User: What is this target, and where does the binder sit on it? These are the sequences, each numbered sequentially from its first residue.
Target, a cytotoxic translational repressor of a toxin-antitoxin stability system: MYQVRYSKKAQKQIKKLDKSVQRFLFSWIDKHIDGSDNPRQFGKGLTGNHAREWRYRIGDYRLICDIEDDKLIILALEFGHRRDIYK
Starting binder, a nanobody: EVQLVESGGGLVQTGDSLRLSCAASGSIVGIAKLAWFRQAPGKQRELVARVSSEGKILYADFAKVRFTISRDTAKQTVYLQMSSLRPEDTAVYYCAVLFGLGSYWGQGTQVTVSS

Co-folded model of the target and the binder:
Amino acid sequence: MYQVRYSKKAQKQIKKLDKSVQRFLFSWIDKHIDGSDNPRQFGKGLTGNHAREWRYRIGDYRLICDIEDDKLIILALEFGHRRDIYK
Amino acid sequence: EVQLVESGGGLVQTGDSLRLSCAASGSIVGIAKLAWFRQAPGKQRELVARVSSEGKILYADFAKVRFTISRDTAKQTVYLQMSSLRPEDTAVYYCAVLFGLGSYWGQGTQVTVSS
Repeated sequence: MYQVRYSKKAQKQIKKLDKSVQRFLFSWIDKHIDGSDNPRQFGKGLTGNHAREWRYRIGDYRLICDIEDDKLIILALEFGHRRDIYK
Repeated sequence: EVQLVESGGGLVQTGDSLRLSCAASGSIVGIAKLAWFRQAPGKQRELVARVSSEGKILYADFAKVRFTISRDTAKQTVYLQMSSLRPEDTAVYYCAVLFGLGSYWGQGTQVTVSS
């Protein structure tokens, strides 16, 4: 069962968002990926320079993660509006 | 605002069972994870078990066999059933509400297991 952790960068990005948006993003994460046995059920693997990262779509936002299978950790690296993150 | 009220701690003997309860209230509680942590004297606070609003459960390794967490969604009350208690289970047990980057804590309930 995988657990979500947040990098310092991701925490900083989330704290800039309106509280209603934060609640929406955290609720989605808690429902769909935190505590999951299949963290890749949602989202897509990235390509090119980011080929080892996993991307989730959460409304108008993107969450970029490093999925550490050996530790059962999903490390949230970045949050951003879908236009602004990994063009 | 989040409020947490723990109960059920006490002094018991090795091999006994004990059931902890925690009633949680507040606007985020229905979507948050509820958890039990413990802190023995001179030790860091450690997770015992947690349960999501969807019912997903995670146990610490030491708790997997002897402890059972459960959640009553209607009352937003979380329980910890502890069986085959040992002196090393002696600690203050804390109820927690975990949501986002934040955590909210009860005042703790003492569990003491005598030999």

Model: The target is the toxin half of a toxin-antitoxin pair, a protein that shuts down translation when its antitoxin does not restrain it; the chain shown may be one domain of it. The site is mostly helical, with Gln11, Ile14, Lys15, Arg23, Phe26, Asp30 and Lys31 on helices, Gln3 and Tyr6 on strands, and Met1, Asp34 and Gly35 in loops. It therefore mixes a greasy patch around Phe26 with an acidic corner at Asp30 and Asp34.

In the starting model, the binder's CDR3 covers the greasy part: Phe99 lies against the target's Arg23 and Phe26, and Leu101 against Tyr6, Gln11, Lys15 and Phe26. Lys33 in CDR1 and Arg50 in CDR2 form salt bridges at the acidic corner. Every structure and every binding effect discussed here is computed, not measured.

User: Start with G102E, near the end of CDR3. What's it likely to do to binding?

Model: Likely enhance it, by the predictions, so G102E is carried forward as the incumbent. Gly102 has no lasting contact with the target, and Glu102 gains only a marginal one, with the target's Lys19. Opposite charges may help a little there, but so slight a contact doesn't fully explain the gain.

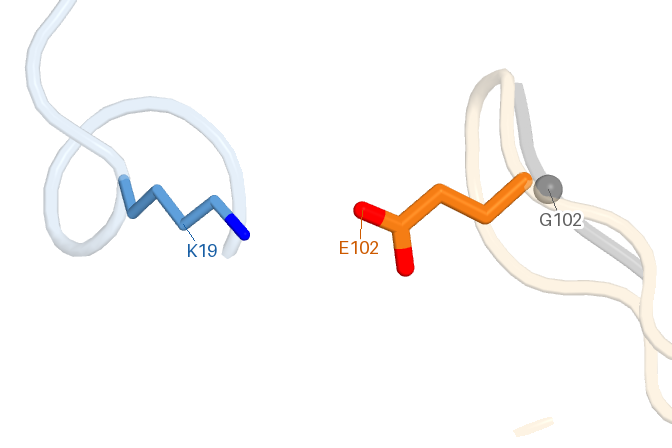
G102E, with the old side chain in gray, the new one in orange and the target's Lys19 in blue. These views use one predicted model apiece and draw its polar contacts as dashes; the text follows the consensus of the predictions, so the two can differ.

User: Next to it in CDR3, does L101Y improve binding, or is it a liability?

Model: It's predicted to improve binding, and it joins G102E in the incumbent. Leu101 already touches the target's Tyr6, Gln11, Lys15 and Phe26; Tyr101 keeps all four and adds Ile14. Elsewhere, the binder's Ser27 gains a hydrogen bond to Arg23, and Lys33 now also lies against Asp30. A likely reason is that the larger aromatic ring covers more of this mostly greasy patch.

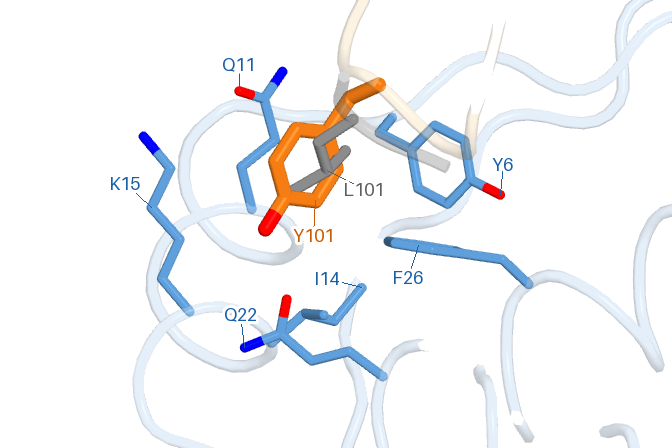
L101Y beside the target's Tyr6, Gln11, Ile14, Lys15, Gln22 and Phe26.

User: Over in CDR2, is the L58I variant an upgrade or a downgrade for binding to the target?

Model: Neither; the model expects a sideways move, and the incumbent stays as it was. Leu58 rests on the target's Met1 and Gln3, and Ile58 does the same. The two side chains are equally greasy and nearly the same size, which probably explains the tie.

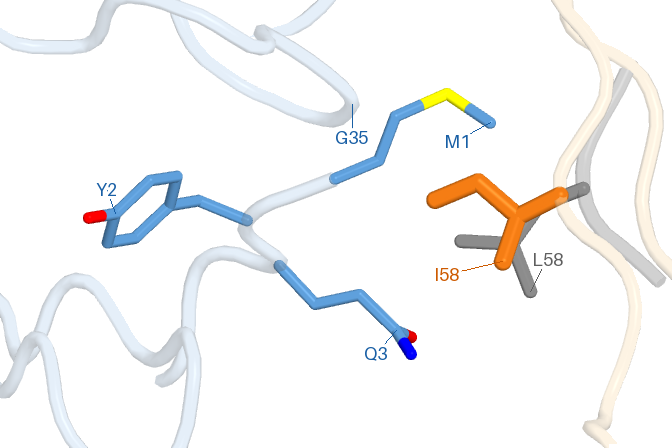
L58I beside the target's Met1, Tyr2, Gln3 and Gly35.

User: Would G100D, in the middle of CDR3, likely compromise the binder's hold on the target?

Model: Yes, severely, according to the predictions, and it is dropped. Gly100 only grazes the target's Tyr6 and Phe26. Asp100 does form a salt bridge with Arg23 and lies against Phe26, yet the whole binder shifts in the model. Ser27 loses its hydrogen bond to Arg23, Lys33 its packing against Asp30, and Glu54 its contact with Lys31. The new salt bridge probably costs more than it brings.

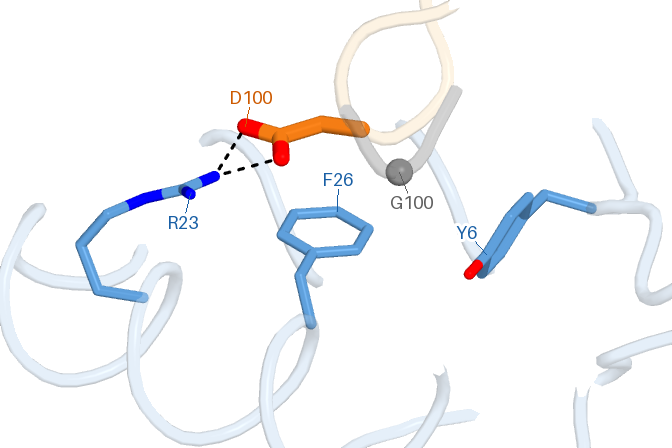
G100D beside the target's Tyr6, Arg23 and Phe26.

User: Now four replacements at once, I57L/F99Y/G100L/Y101F, the first in CDR2 and the rest in CDR3. What are they likely to do to binding?

Model: Likely diminish it, so the incumbent is unchanged. Leu57 is as marginal against Met1 as Ile57 was. Tyr99 keeps Phe99's contacts with Arg23 and Phe26, and its side chain adds a hydrogen bond to the backbone of Arg23. Leu100 reaches Tyr6, Gln22, Leu25 and Phe26, far more than Gly100 did. Phe101, however, loses Tyr101's contact with Phe26, and the same three contacts vanish elsewhere as with G100D. The predicted loss belongs to the group; these contacts can't assign it to one member.

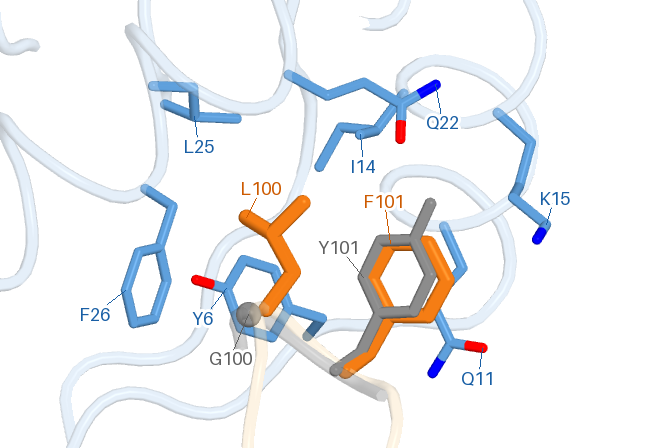
Y101F and G100L beside the target's Tyr6, Gln11, Ile14, Lys15, Gln22, Leu25 and Phe26.

User: Does K56V, in CDR2, improve binding, or is it a liability?

Model: Neither; it's predicted to be neutral, and the incumbent stands. The side chain of Lys56 makes a hydrogen bond to the backbone of the target's Asp34 and lies against Gly35. Val56 has only faint contact with Asp30, Asp34 and Gly35, and Ser27 also loses its bond to Arg23. Since losing all this changes so little, Lys56 probably contributes little to the predicted binding.

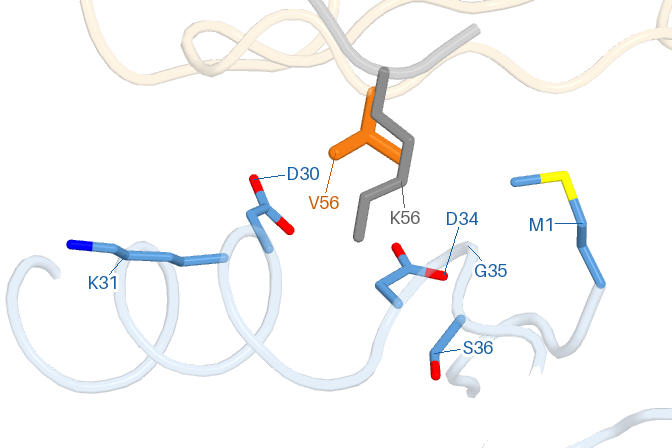
K56V beside the target's Met1, Asp30, Lys31, Asp34, Gly35 and Ser36.

User: Take K33N/L58Y/F99S/G100Y, which touches all three CDRs. Is that variant an upgrade or a downgrade?

Model: A downgrade, and a large one in the predictions, so it goes no further. In the incumbent, Lys33 pairs with Asp30 and Asp34, Leu58 covers Met1 and Gln3, Phe99 sits on Arg23 and Phe26, and Gly100 grazes Tyr6 and Phe26. The variant has no reliable modelled pose, so its new contacts can't be read. Swapping a charged lysine for a neutral asparagine beside two aspartates may be part of the trouble, but the four changes can't be separated.

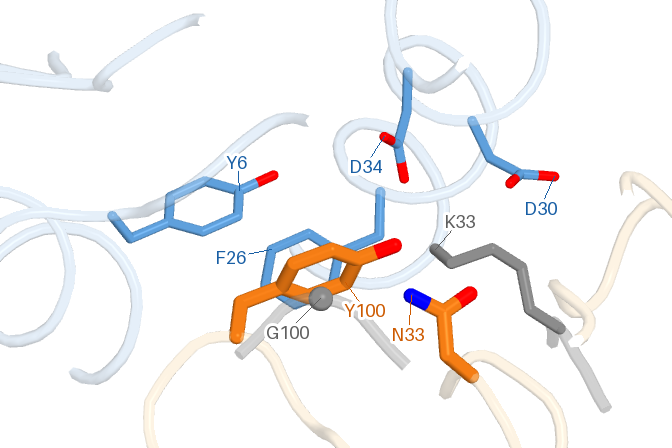
G100Y and K33N beside the target's Tyr6, Phe26, Asp30 and Asp34.

User: Would I57F, in CDR2, likely compromise the hold of the binder on the target?

Model: Unlikely; the predicted hold stays about the same, and the incumbent is kept. Ile57 is only marginally in contact with the target's Met1, and so is Phe57. The position probably lies too far out for a larger side chain to matter.

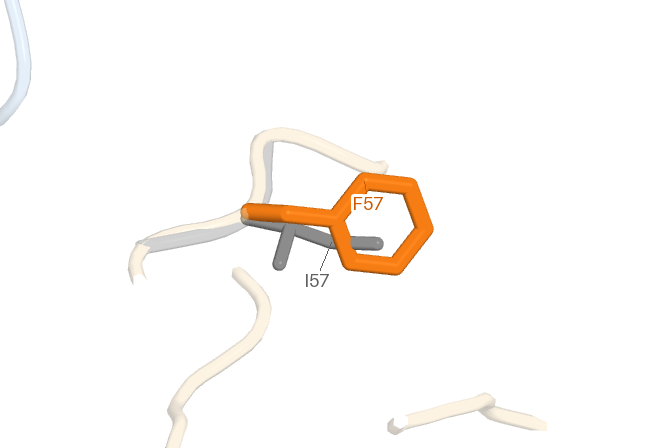
I57F, with no target residue close enough to be drawn.

User: Back to the CDR3 glycine. What's G100M likely to do to binding?

Model: Likely diminish it, by a wide margin, so it is rejected. Met100 touches Tyr6, Ile14, Leu25 and Phe26, where Gly100 had only the lightest contact. Meanwhile Lys33 no longer lies against Asp30, Lys56 leaves Gly35, and Tyr101 loses Phe26. The bulk of methionine is probably crowding its neighbours out of place, so more contact at one position comes with a worse predicted interface overall.

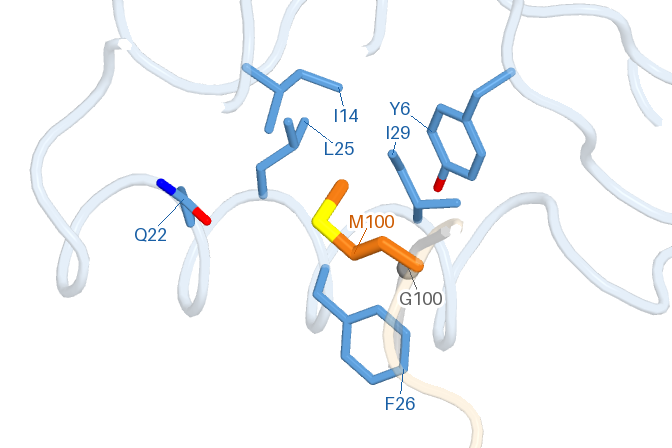
G100M beside the target's Tyr6, Ile14, Gln22, Leu25, Phe26 and Ile29.

User: Does Y101H, one residue along, improve binding, or is it a liability?

Model: It's a serious liability in the predictions, and Tyr101 stays. Tyr101 spans Tyr6, Gln11, Ile14, Lys15 and Phe26; His101 keeps only Tyr6 and Gln11. Histidine is smaller and more polar than tyrosine, which probably suits the greasy surface of Ile14 and Phe26 less well.

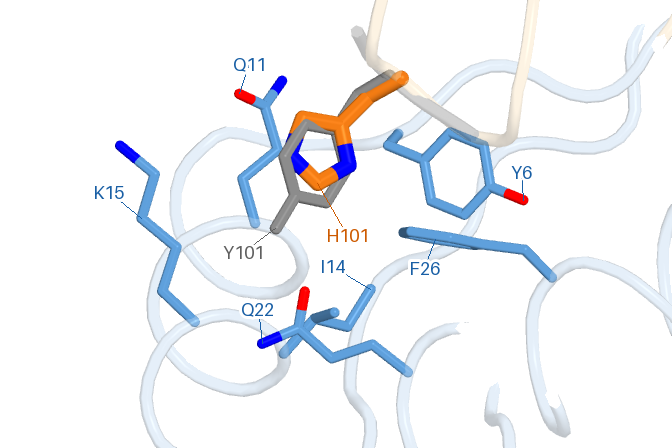
Y101H beside the target's Tyr6, Gln11, Ile14, Lys15, Gln22 and Phe26.

User: For binding to the target, is the F99I variant, also in CDR3, an upgrade or a downgrade?

Model: Neither; it's predicted to be a sideways move, and the incumbent remains. Phe99 lies against Arg23 and Phe26, while Ile99 keeps only Phe26. Ser27 also loses its bond to Arg23, but the binder's Val29 moves onto Arg23 and Ile31 onto Ser27 of the target. These gains may offset the losses.

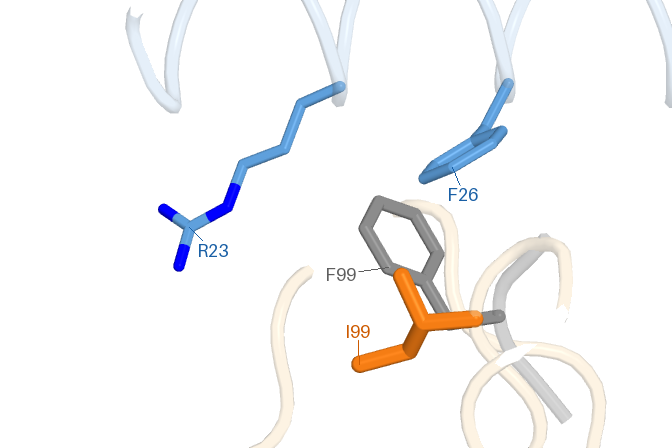
F99I beside the target's Arg23 and Phe26.

User: Would R50G, at the start of CDR2, likely compromise the binder's hold?

Model: Yes, the model expects a large loss, and Arg50 is retained. Arg50 forms a salt bridge with the target's Asp34; Gly50 has no side chain to replace it and makes no lasting contact. Lys33's packing against Asp30, Lys56's against Gly35 and Leu58's against Met1 go too. Losing the charge pair is the likeliest cause.

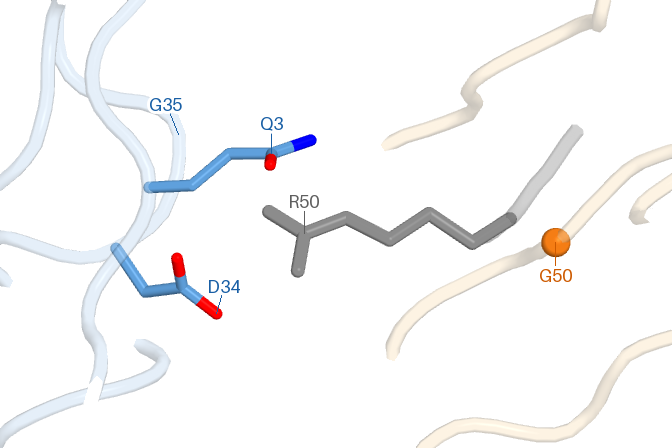
R50G beside the target's Gln3, Asp34 and Gly35.

User: Another group: E54L/L58I in CDR2 with F99W/E102R in CDR3. What's it likely to do to binding?

Model: Likely enhance it, so all four are carried forward and this becomes the incumbent. Leu54 stays against Lys31, as Glu54 did, and Ile58 keeps Met1 and Gln3. Trp99 holds Arg23 and Phe26 with a larger aromatic surface. Arg102 comes only lightly near Lys15 and Gln22, where Glu102 had no lasting contact. Arg50 gains a hydrogen bond to Gln3, though Ser27 loses its bond to Arg23, Lys33 its packing on Asp30, and Tyr101 its contact with Lys15. L58I alone was neutral earlier, but nothing shows how the other three share the predicted gain.

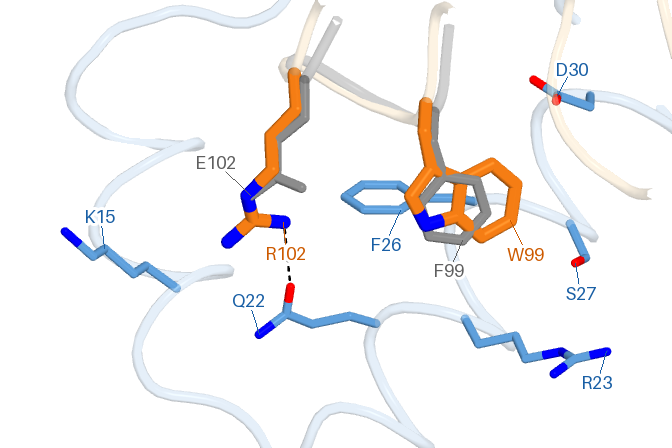
F99W and E102R beside the target's Lys15, Gln22, Arg23, Phe26, Ser27 and Asp30.

User: From there, does I31T/L54D/W99L/Y101L, spread over the three CDRs, improve binding, or is it a liability?

Model: It's a heavy liability in the predictions, and none of it is kept. In the incumbent, Ile31 lies on Arg23, Leu54 on Lys31, Trp99 on Arg23 and Phe26, and Tyr101 on Tyr6, Gln11, Ile14 and Phe26. No dependable pose emerges for the variant, so its contacts can't be compared. Losing two large aromatic side chains at once plausibly hurts, though the group hides each member's share.

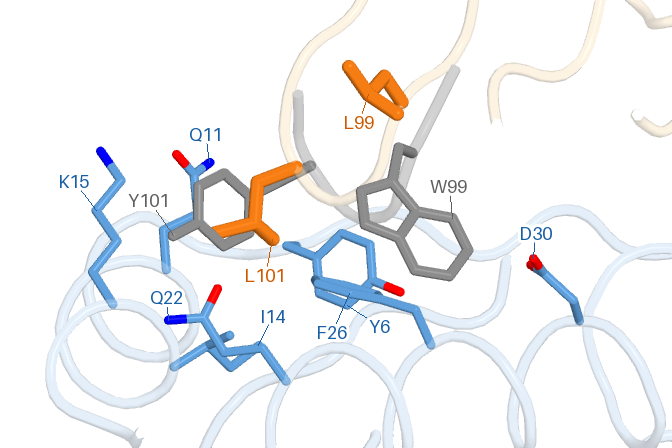
Y101L and W99L beside the target's Tyr6, Gln11, Ile14, Lys15, Gln22, Phe26 and Asp30.

User: Is G100L, now made on its own, an upgrade or a downgrade?

Model: A downgrade, again a large one by prediction, so Gly100 stays. Leu100 lies against Gln22, Leu25 and Phe26, but Arg50 loses its hydrogen bond to Gln3 and Tyr101 its contact with Phe26. As with methionine, the added bulk probably disturbs better-placed neighbours.

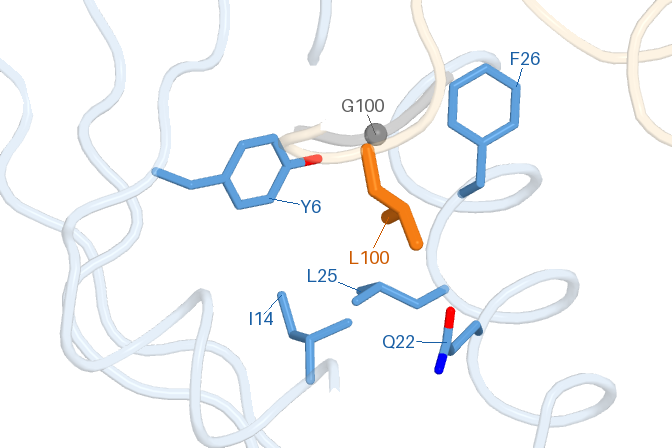
G100L beside the target's Tyr6, Ile14, Gln22, Leu25 and Phe26.

User: Would R50K/L54I in CDR2 with Y101R/R102Y in CDR3 likely compromise the hold of the binder on the target?

Model: Yes, the predicted hold is far weaker, and the incumbent is unchanged. There, Arg50 pairs with Asp34 and bonds to Gln3, despite the like charge of Arg5 nearby. Leu54 covers Lys31, Tyr101 fills the patch around Phe26, and Arg102 only skims Lys15 and Gln22. The variant's own pose is too uncertain to read. Putting a charge at 101, against a largely greasy patch, is one plausible cause, but it isn't isolated.

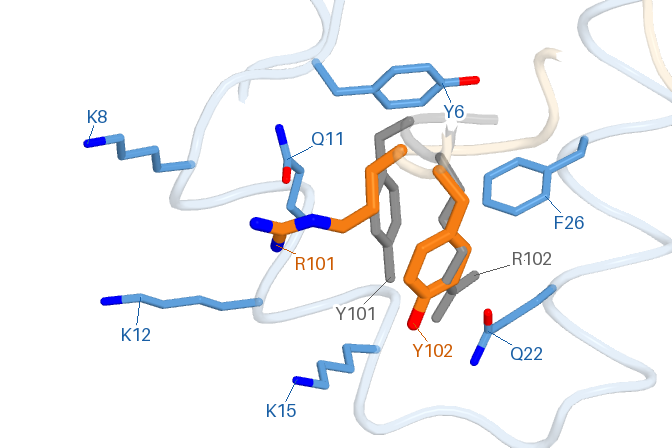
Y101R and R102Y, laid onto the earlier design's pose, beside the target's Tyr6, Lys8, Gln11, Lys12, Lys15, Gln22 and Phe26.

User: Which design stands as the best, then?

Model: The one carrying E54L/L58I/F99W/L101Y/G102R relative to the start. It is predicted to bind far better than the starting nanobody, with a confidently modelled interface, though whether it really binds is unknown.
Best design: EVQLVESGGGLVQTGDSLRLSCAASGSIVGIAKLAWFRQAPGKQRELVARVSSLGKIIYADFAKVRFTISRDTAKQTVYLQMSSLRPEDTAVYYCAVLWGYRSYWGQGTQVTVSS

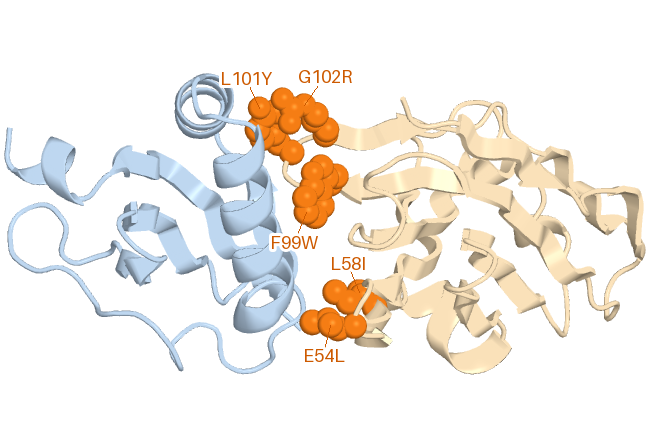
The whole final complex, with the target in pale blue, the binder in pale orange and the side chains that differ from the start as orange spheres.

User: So what does this target want from a binder?

Model: The predictions favor a greasy, aromatic CDR3 beside a positively charged pair. Position 101 matters most clearly: tyrosine beats leucine and histidine there, and phenylalanine, leucine and arginine appear only in groups that lose. Position 99 wants a large greasy side chain over Arg23 and Phe26. Phenylalanine and isoleucine come out about equal, and tryptophan sits in the best design, though its own share is unproven.

Position 100 should stay glycine. Aspartate, methionine and leucine each cost a great deal there, even while making new contacts, so a contact gained is no proof of a better interface.

At the acidic corner, keep Arg50 for Asp34; removing it is costly, and lysine was tried only within a losing group. Lys33 pairs with Asp30 and Asp34 and looks worth keeping, but its loss was never tested alone.

Other positions are more forgiving. Leucine and isoleucine are interchangeable at 58, isoleucine and phenylalanine at 57, and lysine and valine at 56. Leucine at 54 suits the best design without having been isolated. At 102, glutamate improves on glycine, while arginine arrived in a winning group, so the preferred charge is unsettled.

Above all, avoid bulk or charge at 100, a smaller polar ring at 101, and the loss of the positive charge at 50.